What is the target here? It is a WxcM-like domain-containing protein from Bacteria, and the sequence shown may be only one domain of it. WxcM-like domains belong to the cupin family of barrel-shaped folds.

Target sequence: MKPIPKHSDERGFLIEFLREDENILNFKGQVYASTISPGDIRGNHYHNEKTEIFCVLKGKLKVLIQNINSNKVDEFILDGNKEDLDRLLVPPKFAHTFTNIGNEEVILLAWGNKVHNHEDPDQYEFIIKKQ

What does a binder meet at this site? It meets a mixed surface. Strands and loops offer greasy or aromatic side chains (Phe27, Leu89, Pro91, Pro92, Phe94), polar ones (Asn23, Asn26, Thr51, Asn67) and charged ones of both signs (Glu20, Glu49, Lys72, Asp74, Lys93). The starting binder is a helical minibinder of 87 residues that meets this surface mainly with its first and third helices.

Starting binder sequence: NAAERKLALSIILEVMNEYFRDAVDEGVDTFEELEAVLREARAEIEARFEENGLDAEEYQEAIDNWIEEYSETYERMIELGQEEANQ

Predicted structure:
């Protein structure tokens, strides 16, 4: 995905995570944020119905991506310290794992095209093993 | 208008997700197979646009952008598979 500018000054920064004129927002789904402590891991799952877009606002996150019918593992770094912030799209059936490889708390921002249903989540465990 | 645009974007995303799920489940692992999947997904998007009174020409940039974003993820997995086979 096209990186987004980080508009910074002495007070902090502002980002426009997803803009309507990018033809992304269909008014469905949700935006959420989560934090990841140094050395901790989140994810190890895939979705059948949901597409998600991720951005890291603070810290350094290693992302592993794997098509569940493949033994091939792709690796990305999402780094909140870059001048322009990367965005990562994860379609259905692509397992993903997030590891905080830095020394500070990661702040992860996400949009998903479907609302999370806590009683019937579209979330299937898949542990990515990359050696 | 805004309602029309939201419907158009929902159709694009829904079809891309349907075709990608099927591609993964069928074990698509060549660029030729993926190209066929993407061509069929575009045709289905256009067919659903017609069924809903939407003008596909008005949304060609959105369709192209979503197809490209989805294909990049799948193509990387195909590329990694070919590189490992050469090792």
């Amino acid at each position: 995905m096209k990186p987004i500018p980080k508009h910074s000054d002495e007070r902090g920064f502002l980002i426009e995570f997803l803009r309507e004129d990018e033809n992304i927002l269909n008014f469905k789904g949700q935006v959420y944020a989560s934090t990841i402590s140094p050395g901790d891991i989140r994810g190890n799952h895939y979705h059948n119905e949901k597409t998600e877009i991720f951005c890291v606002l603070k810290g350094k996150l290693k992302v592993l991506i794997q098509n569940i019918n493949s033994n091939k593992v792709d690796e990305f770094i999402l780094d909140g310290n870059k001048e322009d912030l990367d965005r990562l799209l994860v379609p259905p059936k692509f397992a993903h794992t997030f590891t905080n490889i830095g020394n500070e708390e990661v702040i992860l921002l996400a949009w998903g095209n479907k609302v999370h249903n806590h009683e019937d989540p579209d979330q299937y465990e898949f542990i990515i093993k990359k050696q | 208008n805004a309602a029309e645009r939201k419907l158009a974007l929902s159709i694009i995303l829904e079809v891309m997700n349907e075709y990608f799920r099927d591609a993964v489940d069928e074990g698509v692992d060549t660029f030729e197979e993926l190209e066929a999947v993407l061509r069929e997904a575009r045709a289905e998007i256009e067919a659903r646009f017609e069924e809903n009174g939407l003008d596909a020409e008005e949304y060609q940039e959105a369709i192209d952008n979503w197809i490209e974003e989805y294909s990049e993820t799948y193509e990387r997995m195909i590329e990694l598979g070919q590189e490992e086979a050469n090792q």

How far can the answers below be trusted? The structures and the binding effects are all computed, not measured; they are plausible, but they remain predictions. Each variant is compared with the parent sequence, meaning the best design so far.

## Y74E

Would you be able to tell me whether Y74E, on the binder's third helix, damages the interface with the target? Yes, binding likely suffers. In the parent sequence, Tyr74 packs against the target's Phe94. Glu74 gives that up for a hydrogen bond to the target's Asn67. The binder's Tyr70 and Thr73 also lose some packing, on Leu89 and Pro91. A likely reason is that a charged side chain is a poor partner for an aromatic ring. The parent sequence stays unchanged.

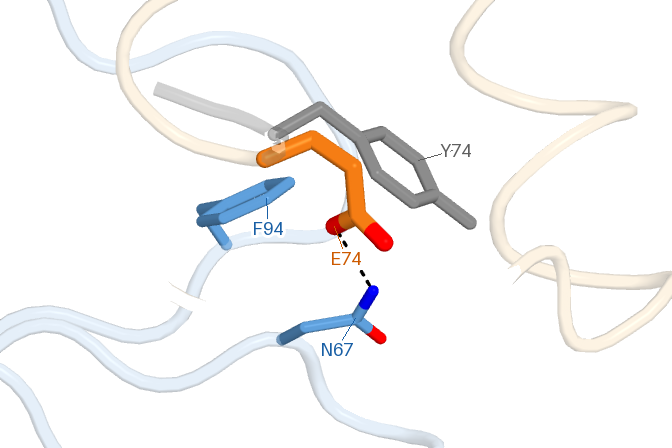
Close-up of Y74E, with the old side chain in gray, the new one in orange and the target's Asn67 and Phe94 in blue. Each close-up shows one of several predicted models, with close polar atoms joined by dashes; the text follows the consensus of the predictions, so the two can differ.

## F20N with R21E

True or false: F20N and R21E, made together on the first helix, would boost the binder's affinity for the target. False; predicted affinity goes down sharply. In the parent sequence, Phe20 packs on the target's Pro91, while Arg21 forms a salt bridge with Glu49 and lies against Lys93. The variant has no reliable modelled pose, so its new contacts cannot be read. Placing a negative charge near Glu49 may be part of the problem, but the two substitutions cannot be separated. Neither is kept.

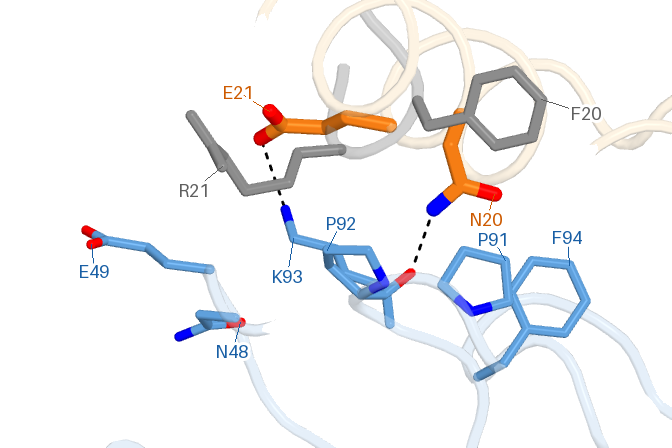
Close-up of R21E and F20N, with the target's Asn48, Glu49, Pro91, Pro92, Lys93 and Phe94 drawn.

## L13V with R76A

In the computational model, do L13V on the first helix and R76A on the third tighten or loosen the complex with the target? They loosen it, by a large margin. Leu13 packs on the target's Asn113 in the parent sequence, and Arg76 forms a salt bridge with Asp74. Alanine cannot make that charge pairing, which is one plausible reason for the loss. The model does not settle on a dependable pose, though, and the variant cannot show which substitution matters more. The parent sequence stands.

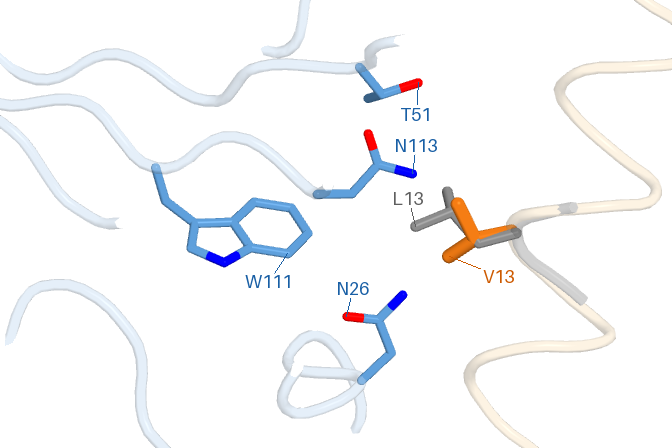
Close-up of L13V, with the target's Asn26, Thr51, Trp111 and Asn113 drawn.

## R21M with R76N

Does the variant carrying R21M and R76N enhance binding of the binder to the target? No, it is predicted to reduce binding. Met21 still lies against the target's Lys93 and touches Asn48, but the salt bridge of Arg21 with Glu49 is gone. Asn76 keeps a hydrogen bond to Asp74 where Arg76 had a salt bridge. Two charge pairings disappear at once, and the loss of at least one may explain the result; which one remains open. Both arginines stay in the parent sequence.

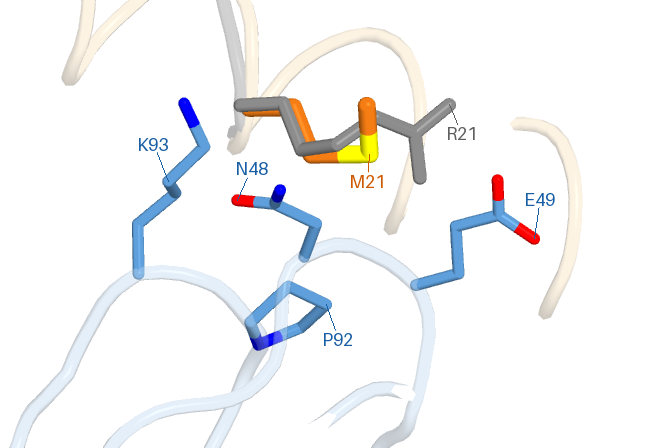
Close-up of R21M, with the target's Asn48, Glu49, Pro92 and Lys93 drawn.

## L9Y

I would appreciate it if you could let me know whether the L9Y substitution tends to improve or spoil binding to the target. It tends to spoil it, according to the prediction. Leu9, on the first helix, packs on the target's Asn23 and Asn26. Tyr9 stays on Asn23, adds a hydrogen bond to it and reaches Leu25, but leaves Asn26. Meanwhile the binder's Arg5 loses its own hydrogen bond to Asn23. The larger side chain may simply crowd this spot. Leu9 remains.

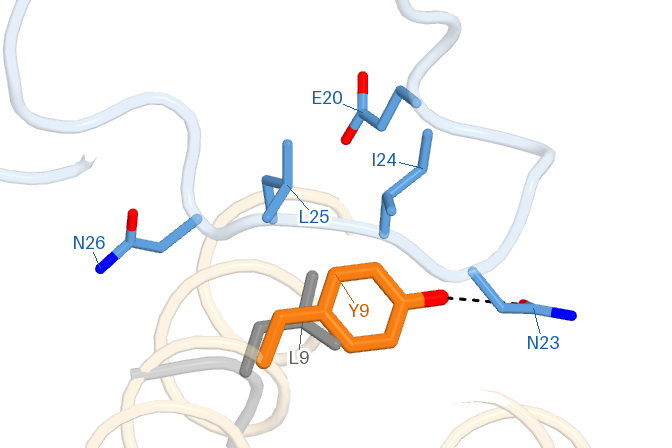
Close-up of L9Y, with the target's Glu20, Asn23, Ile24, Leu25 and Asn26 drawn.

## W66L

Would you be able to tell me whether W66L, on the third helix, damages the interface between this binder and the target? No, it likely benefits binding. Trp66 hydrogen-bonds to the backbone of the target's Asn23 and packs on Ile24 and Leu89; Leu66 keeps only Ile24. Elsewhere, the binder's Leu13 now packs on Asn26, Val24 on Phe94, and Asn65 hydrogen-bonds to the backbone of Glu22. A smaller greasy side chain may let its neighbors settle closer. Leu66 joins the parent sequence.

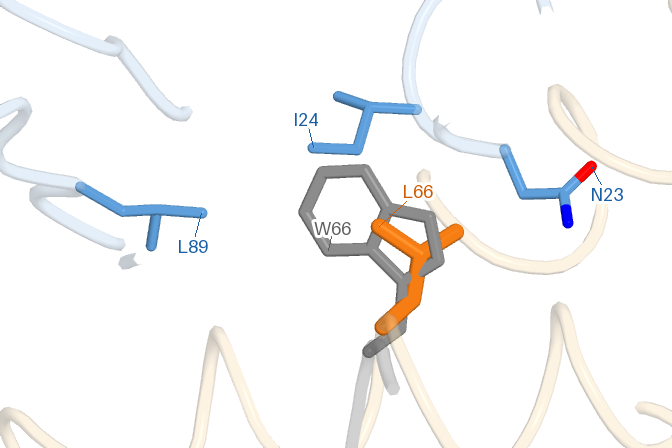
Close-up of W66L, with the target's Asn23, Ile24 and Leu89 drawn.

## N17S

True or false: N17S would boost the binder's affinity for the target. False; predicted affinity goes down, and by a lot. Asn17, on the first helix, hydrogen-bonds to the target's Thr51 and Asn113 and to the backbone of Glu49, and it packs on Pro92. Serine is also polar but shorter, so it may not reach all of these partners. That is only a guess, because the variant yields no trustworthy pose to compare. Asn17 stays in the parent sequence.

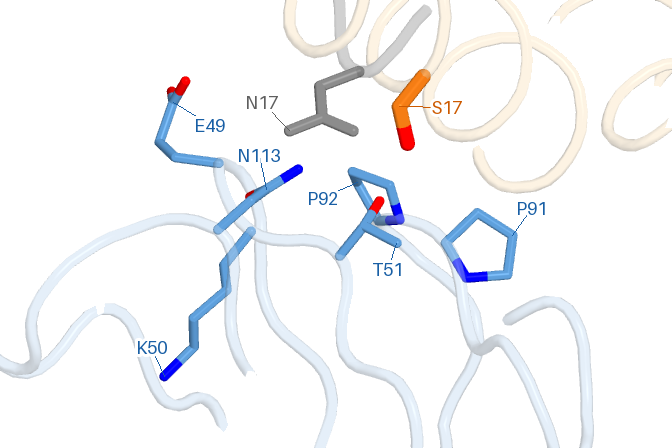
Close-up of N17S, the variant laid onto the earlier design's pose, with the target's Glu49, Lys50, Thr51, Pro91, Pro92 and Asn113 drawn.

## G81A

In the computational model, does G81A tighten or loosen the complex with the target? Neither; the modelled complex is about as strong as before. Gly81 sits on the third helix, with only a marginal contact to the target's Lys72. Ala81 packs on that lysine more definitely. One extra methyl group is a small addition, which fits the small effect. The substitution is not carried forward, so Gly81 stays.

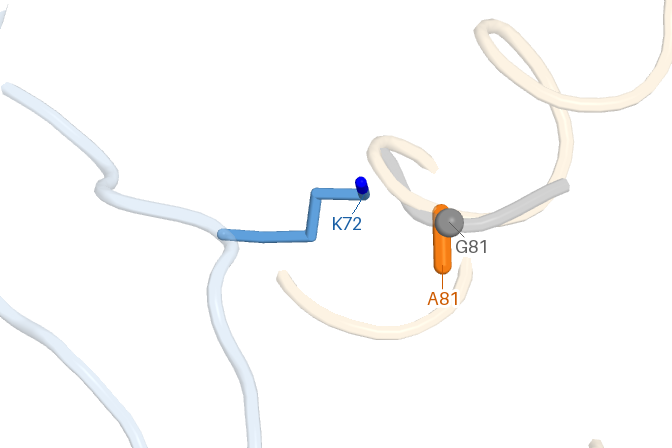
Close-up of G81A, with the target's Lys72 drawn.

## G27E

Does the G27E variant enhance binding of the binder to the target? No, it is predicted to reduce binding. Gly27 lies in a loop of the binder and just grazes the target's Asn69. Glu27 packs on Asn69, yet two other contacts vanish: the binder's Arg21 no longer packs on Asn48, and Asn65 loses its hydrogen bond to the backbone of Glu22. The new charge finds no opposite partner in the model, which may be why the added contact does not pay. Gly27 is retained.

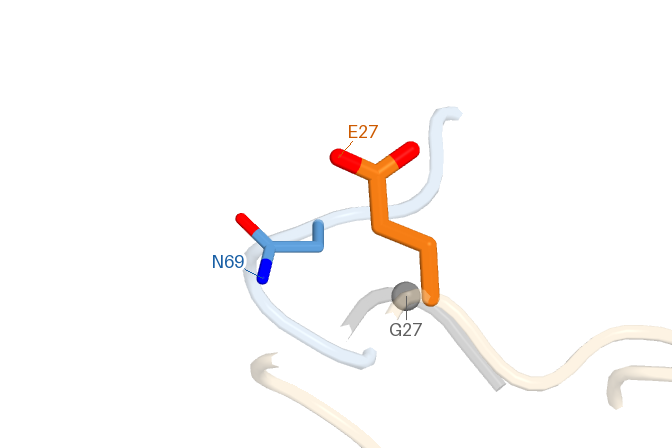
Close-up of G27E, with the target's Asn69 drawn.

## N17S with M77Q

I would appreciate it if you could let me know whether N17S, now paired with M77Q on the third helix, tends to improve or spoil binding to the target. The pair tends to improve it, in the prediction. Ser17 keeps the hydrogen bond to the target's Thr51 and the packing on Pro92, but drops Asn113 and the backbone of Glu49. Met77 packs on Asn67, Lys72 and Phe94; Gln77 stays on the first two and adds hydrogen bonds to their backbones. Since N17S alone does badly, M77Q probably supplies the gain, perhaps because its polar end suits exposed backbone. Both substitutions enter the parent sequence.

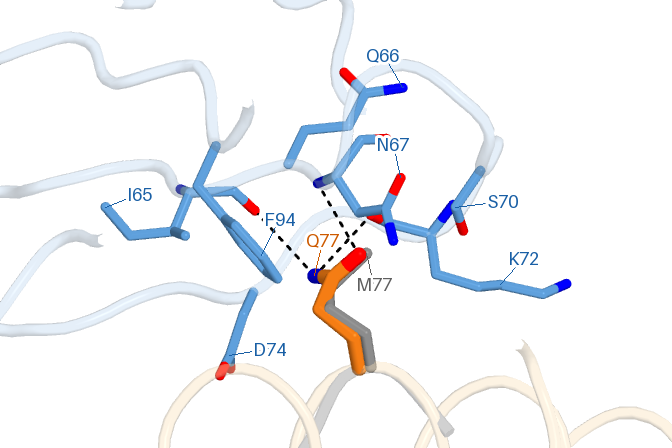
Close-up of M77Q, with the target's Ile65, Gln66, Asn67, Ser70, Lys72, Asp74 and Phe94 drawn.

## K6R

Would you be able to tell me whether K6R, on the first helix, damages the interface between this binder and the target? Yes, binding likely suffers. Lys6 packs on the target's Phe27. Arg6 keeps that contact, keeps the positive charge and adds packing on Asn26. The only recorded loss is the hydrogen bond from the binder's Asn65 to the backbone of Glu22. These contacts do not clearly explain the decline, though the bulkier side chain may fit less well. Lys6 stays.

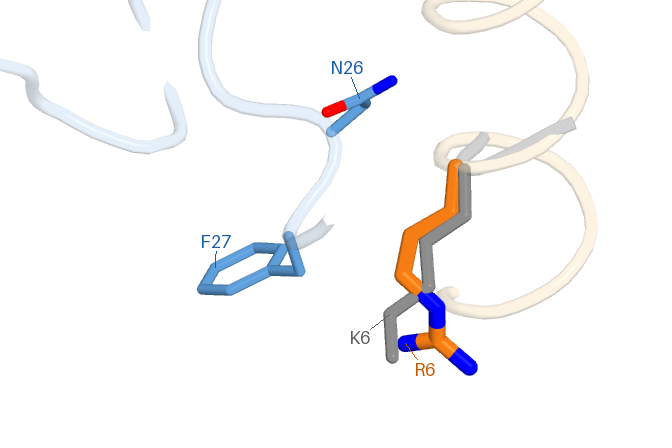
Close-up of K6R, with the target's Asn26 and Phe27 drawn.

## K6L

True or false: K6L would boost the binder's affinity for the target. False; predicted affinity goes down steeply. Leu6 still packs on the target's Phe27, so the direct contact survives. The damage shows next door, where the binder's Arg5 loses its packing on Glu20 and its hydrogen bonds to Asn23 and to the backbone of Glu20. A new salt bridge from the binder's Glu69 to Arg87 does not make up for it. Losing a positive charge close to the target's Glu20 may contribute. The parent sequence keeps Lys6.

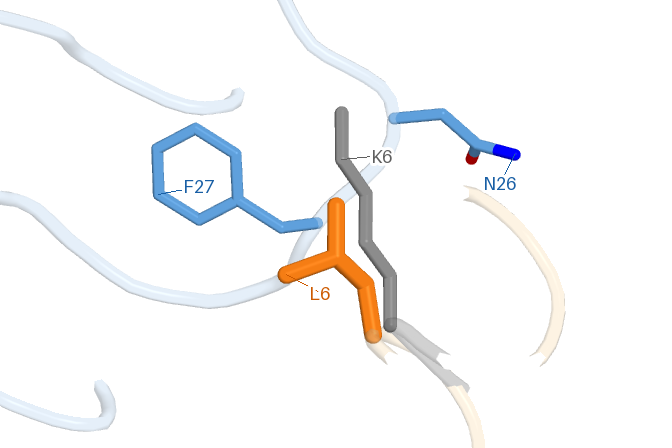
Close-up of K6L, the old binder laid onto the new pose, with the target's Asn26 and Phe27 drawn.

## E61K

In the computational model, does E61K, on the third helix, tighten or loosen the complex with the target? It loosens the complex. Glu61 makes only a glancing contact with the target's Asn23, and Lys61 holds no steady contact at all. Around it, the binder's Glu69 gains a salt bridge with Arg87 but leaves Met1, and Arg76 stops packing on Phe76. These shifts are mixed, and they do not account for the result. Glu61 stays.

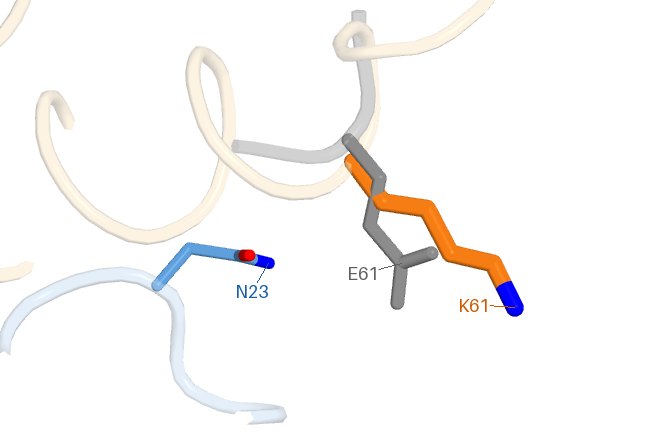
Close-up of E61K, with the target's Asn23 drawn.

## F20A with Q77M

Does the variant carrying F20A and Q77M enhance binding of the binder to the target? No, it is predicted to reduce binding. Phe20 packs on the target's Pro91, which Ala20 hardly reaches. Met77 still packs on Asn67 and Lys72 but loses the hydrogen bonds that Gln77 makes to their backbones. Less greasy surface in one place and less polar pairing in the other could each contribute, and the variant does not divide the blame. Phe20 and Gln77 stay.

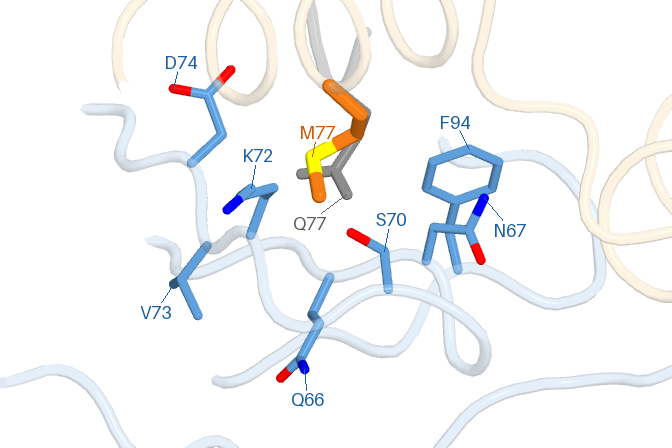
Close-up of Q77M, with the target's Gln66, Asn67, Ser70, Lys72, Val73, Asp74 and Phe94 drawn.

## S10R

I would appreciate it if you could let me know whether the S10R substitution, on the first helix, tends to improve or spoil binding to the target. It tends to spoil it, and the predicted drop is large. Ser10 hydrogen-bonds to the target's Asn26. Arg10 loses that bond and brings its positive charge close to the target's Lys28. Repulsion between like charges is the likely reason. The binder's Leu9 also comes away from Asn26, and Glu69 from Met1. Ser10 remains.

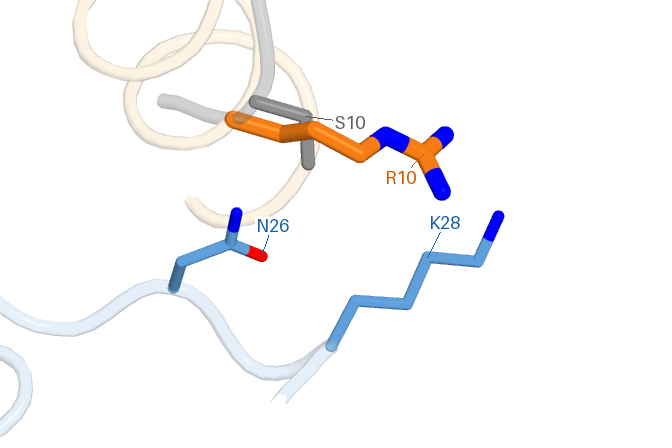
Close-up of S10R, with the target's Asn26 and Lys28 drawn.

## L9G with R21A and G81A

Would you be able to tell me whether L9G, R21A and G81A, made together, damage the interface between this binder and the target? No, the trio likely benefits binding. Gly9 only skims the target's Asn23, Leu25 and Asn26. Ala21 still packs on Lys93 but gives up the salt bridge with Glu49, and Ala81 packs on Lys72. The binder's Leu13 gains Asn113, Tyr59 gains Asn23 and Glu69 gains Lys2, while Arg5 and Ser10 lose hydrogen bonds. Smaller side chains on the first helix may allow a closer fit, but no single substitution earns the credit. All three join the parent sequence.

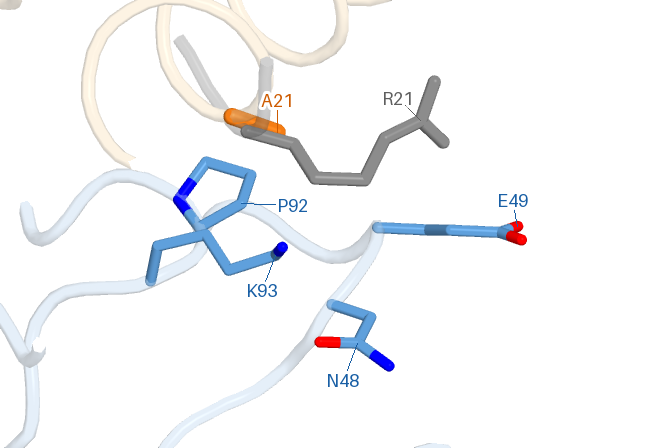
Close-up of R21A, with the target's Asn48, Glu49, Pro92 and Lys93 drawn.

## A62Y with Q77Y

True or false: A62Y and Q77Y, both on the third helix, would together boost the binder's affinity for the target. False; predicted affinity goes down. Tyr62 packs on the target's Asn23, just as Ala62 does. Gln77 hydrogen-bonds to Ser70 and to the backbones of Ile65, Asn67 and Lys72; Tyr77 keeps packing in this area but makes none of those bonds. That loss is a plausible reason, although A62Y may share in it. The parent sequence keeps Ala62 and Gln77.

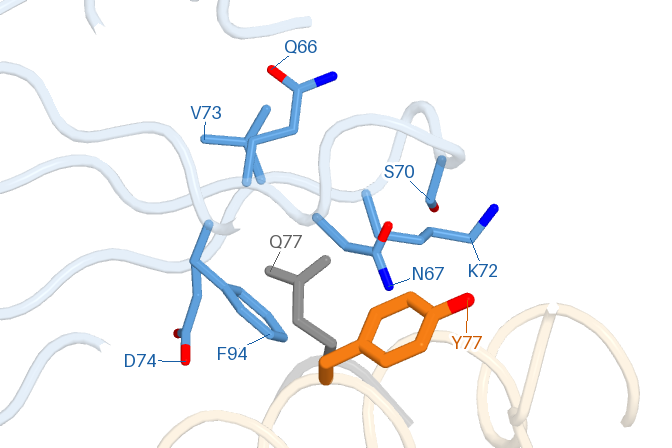
Close-up of Q77Y, with the target's Gln66, Asn67, Ser70, Lys72, Val73, Asp74 and Phe94 drawn.

## A2V with Y70K and E72F

In the computational model, do A2V on the first helix and Y70K and E72F on the third tighten or loosen the complex with the target? They loosen it greatly. Val2 touches the target's Glu20 as faintly as Ala2 does. Lys70 keeps the hydrogen bond to Thr51 but no longer packs on Pro91. Phe72 packs on Phe76 in place of Glu72's hydrogen bond to the backbone of Met1. The binder's Arg5 also loses its salt bridge with Glu20. Trading an aromatic ring for a charge at position 70 may hurt, but the three substitutions cannot be told apart. None is kept.

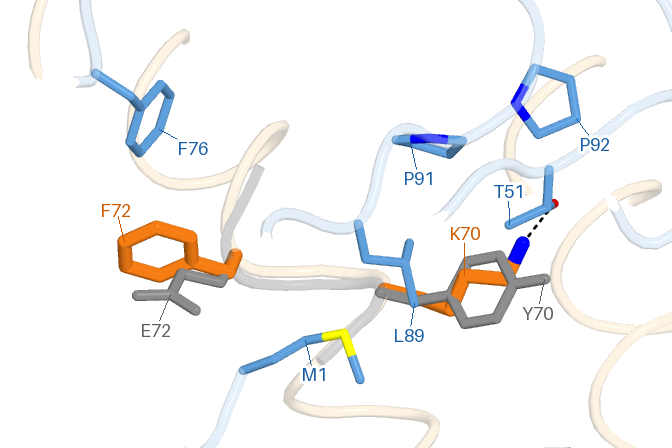
Close-up of Y70K and E72F, with the target's Met1, Thr51, Phe76, Leu89, Pro91 and Pro92 drawn.

## The resulting design

Which design comes out best? It is the parent sequence left standing here, which carries L9G, N17S, R21A, W66L, M77Q and G81A. It is predicted to bind far better than the starting binder, and its modelled interface is confident.

Final binder sequence: NAAERKLAGSIILEVMSEYFADAVDEGVDTFEELEAVLREARAEIEARFEENGLDAEEYQEAIDNLIEEYSETYERQIELAQEEANQ

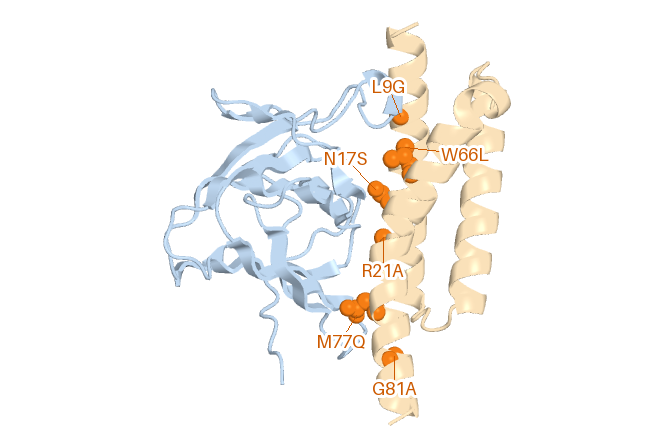
The whole final complex, with the target in pale blue, the binder in pale orange and the side chains that differ from the start as orange spheres.

## What this target wants from a binder

Which positions carry the interface, and what does each need? The predictions favor greasy or aromatic side chains facing the target's prolines and Phe94. Tyr74 is the clearest case, since it was tested alone. Phe20 and Tyr70 point the same way, but their substitutions always came in company. At position 66 the smaller leucine is favored over tryptophan.

Where does polarity help? Gln77 is favored, as it bonds to exposed backbone around Asn67 and Lys72, and both replacements tried there came out worse, each alongside another change. Ser17 is acceptable beside Gln77, but fares badly beside Met77.

Where does charge matter? Lys6 is favored over both arginine and leucine. Arg76 facing Asp74 looks worth keeping, with some doubt. Arg5 with Glu20, Asp25 with Lys93 and Glu84 with Lys72 are opposite-charge pairs in the final model that were never tested directly.

What is best avoided? The predictions disfavor a positive charge at position 10, near Lys28, a tyrosine at position 9, a glutamate at position 27 and a lysine at position 61. Small residues at positions 9 and 21 belong to a favored combination, but their separate effects are unknown, and alanine at position 81 changes little by itself.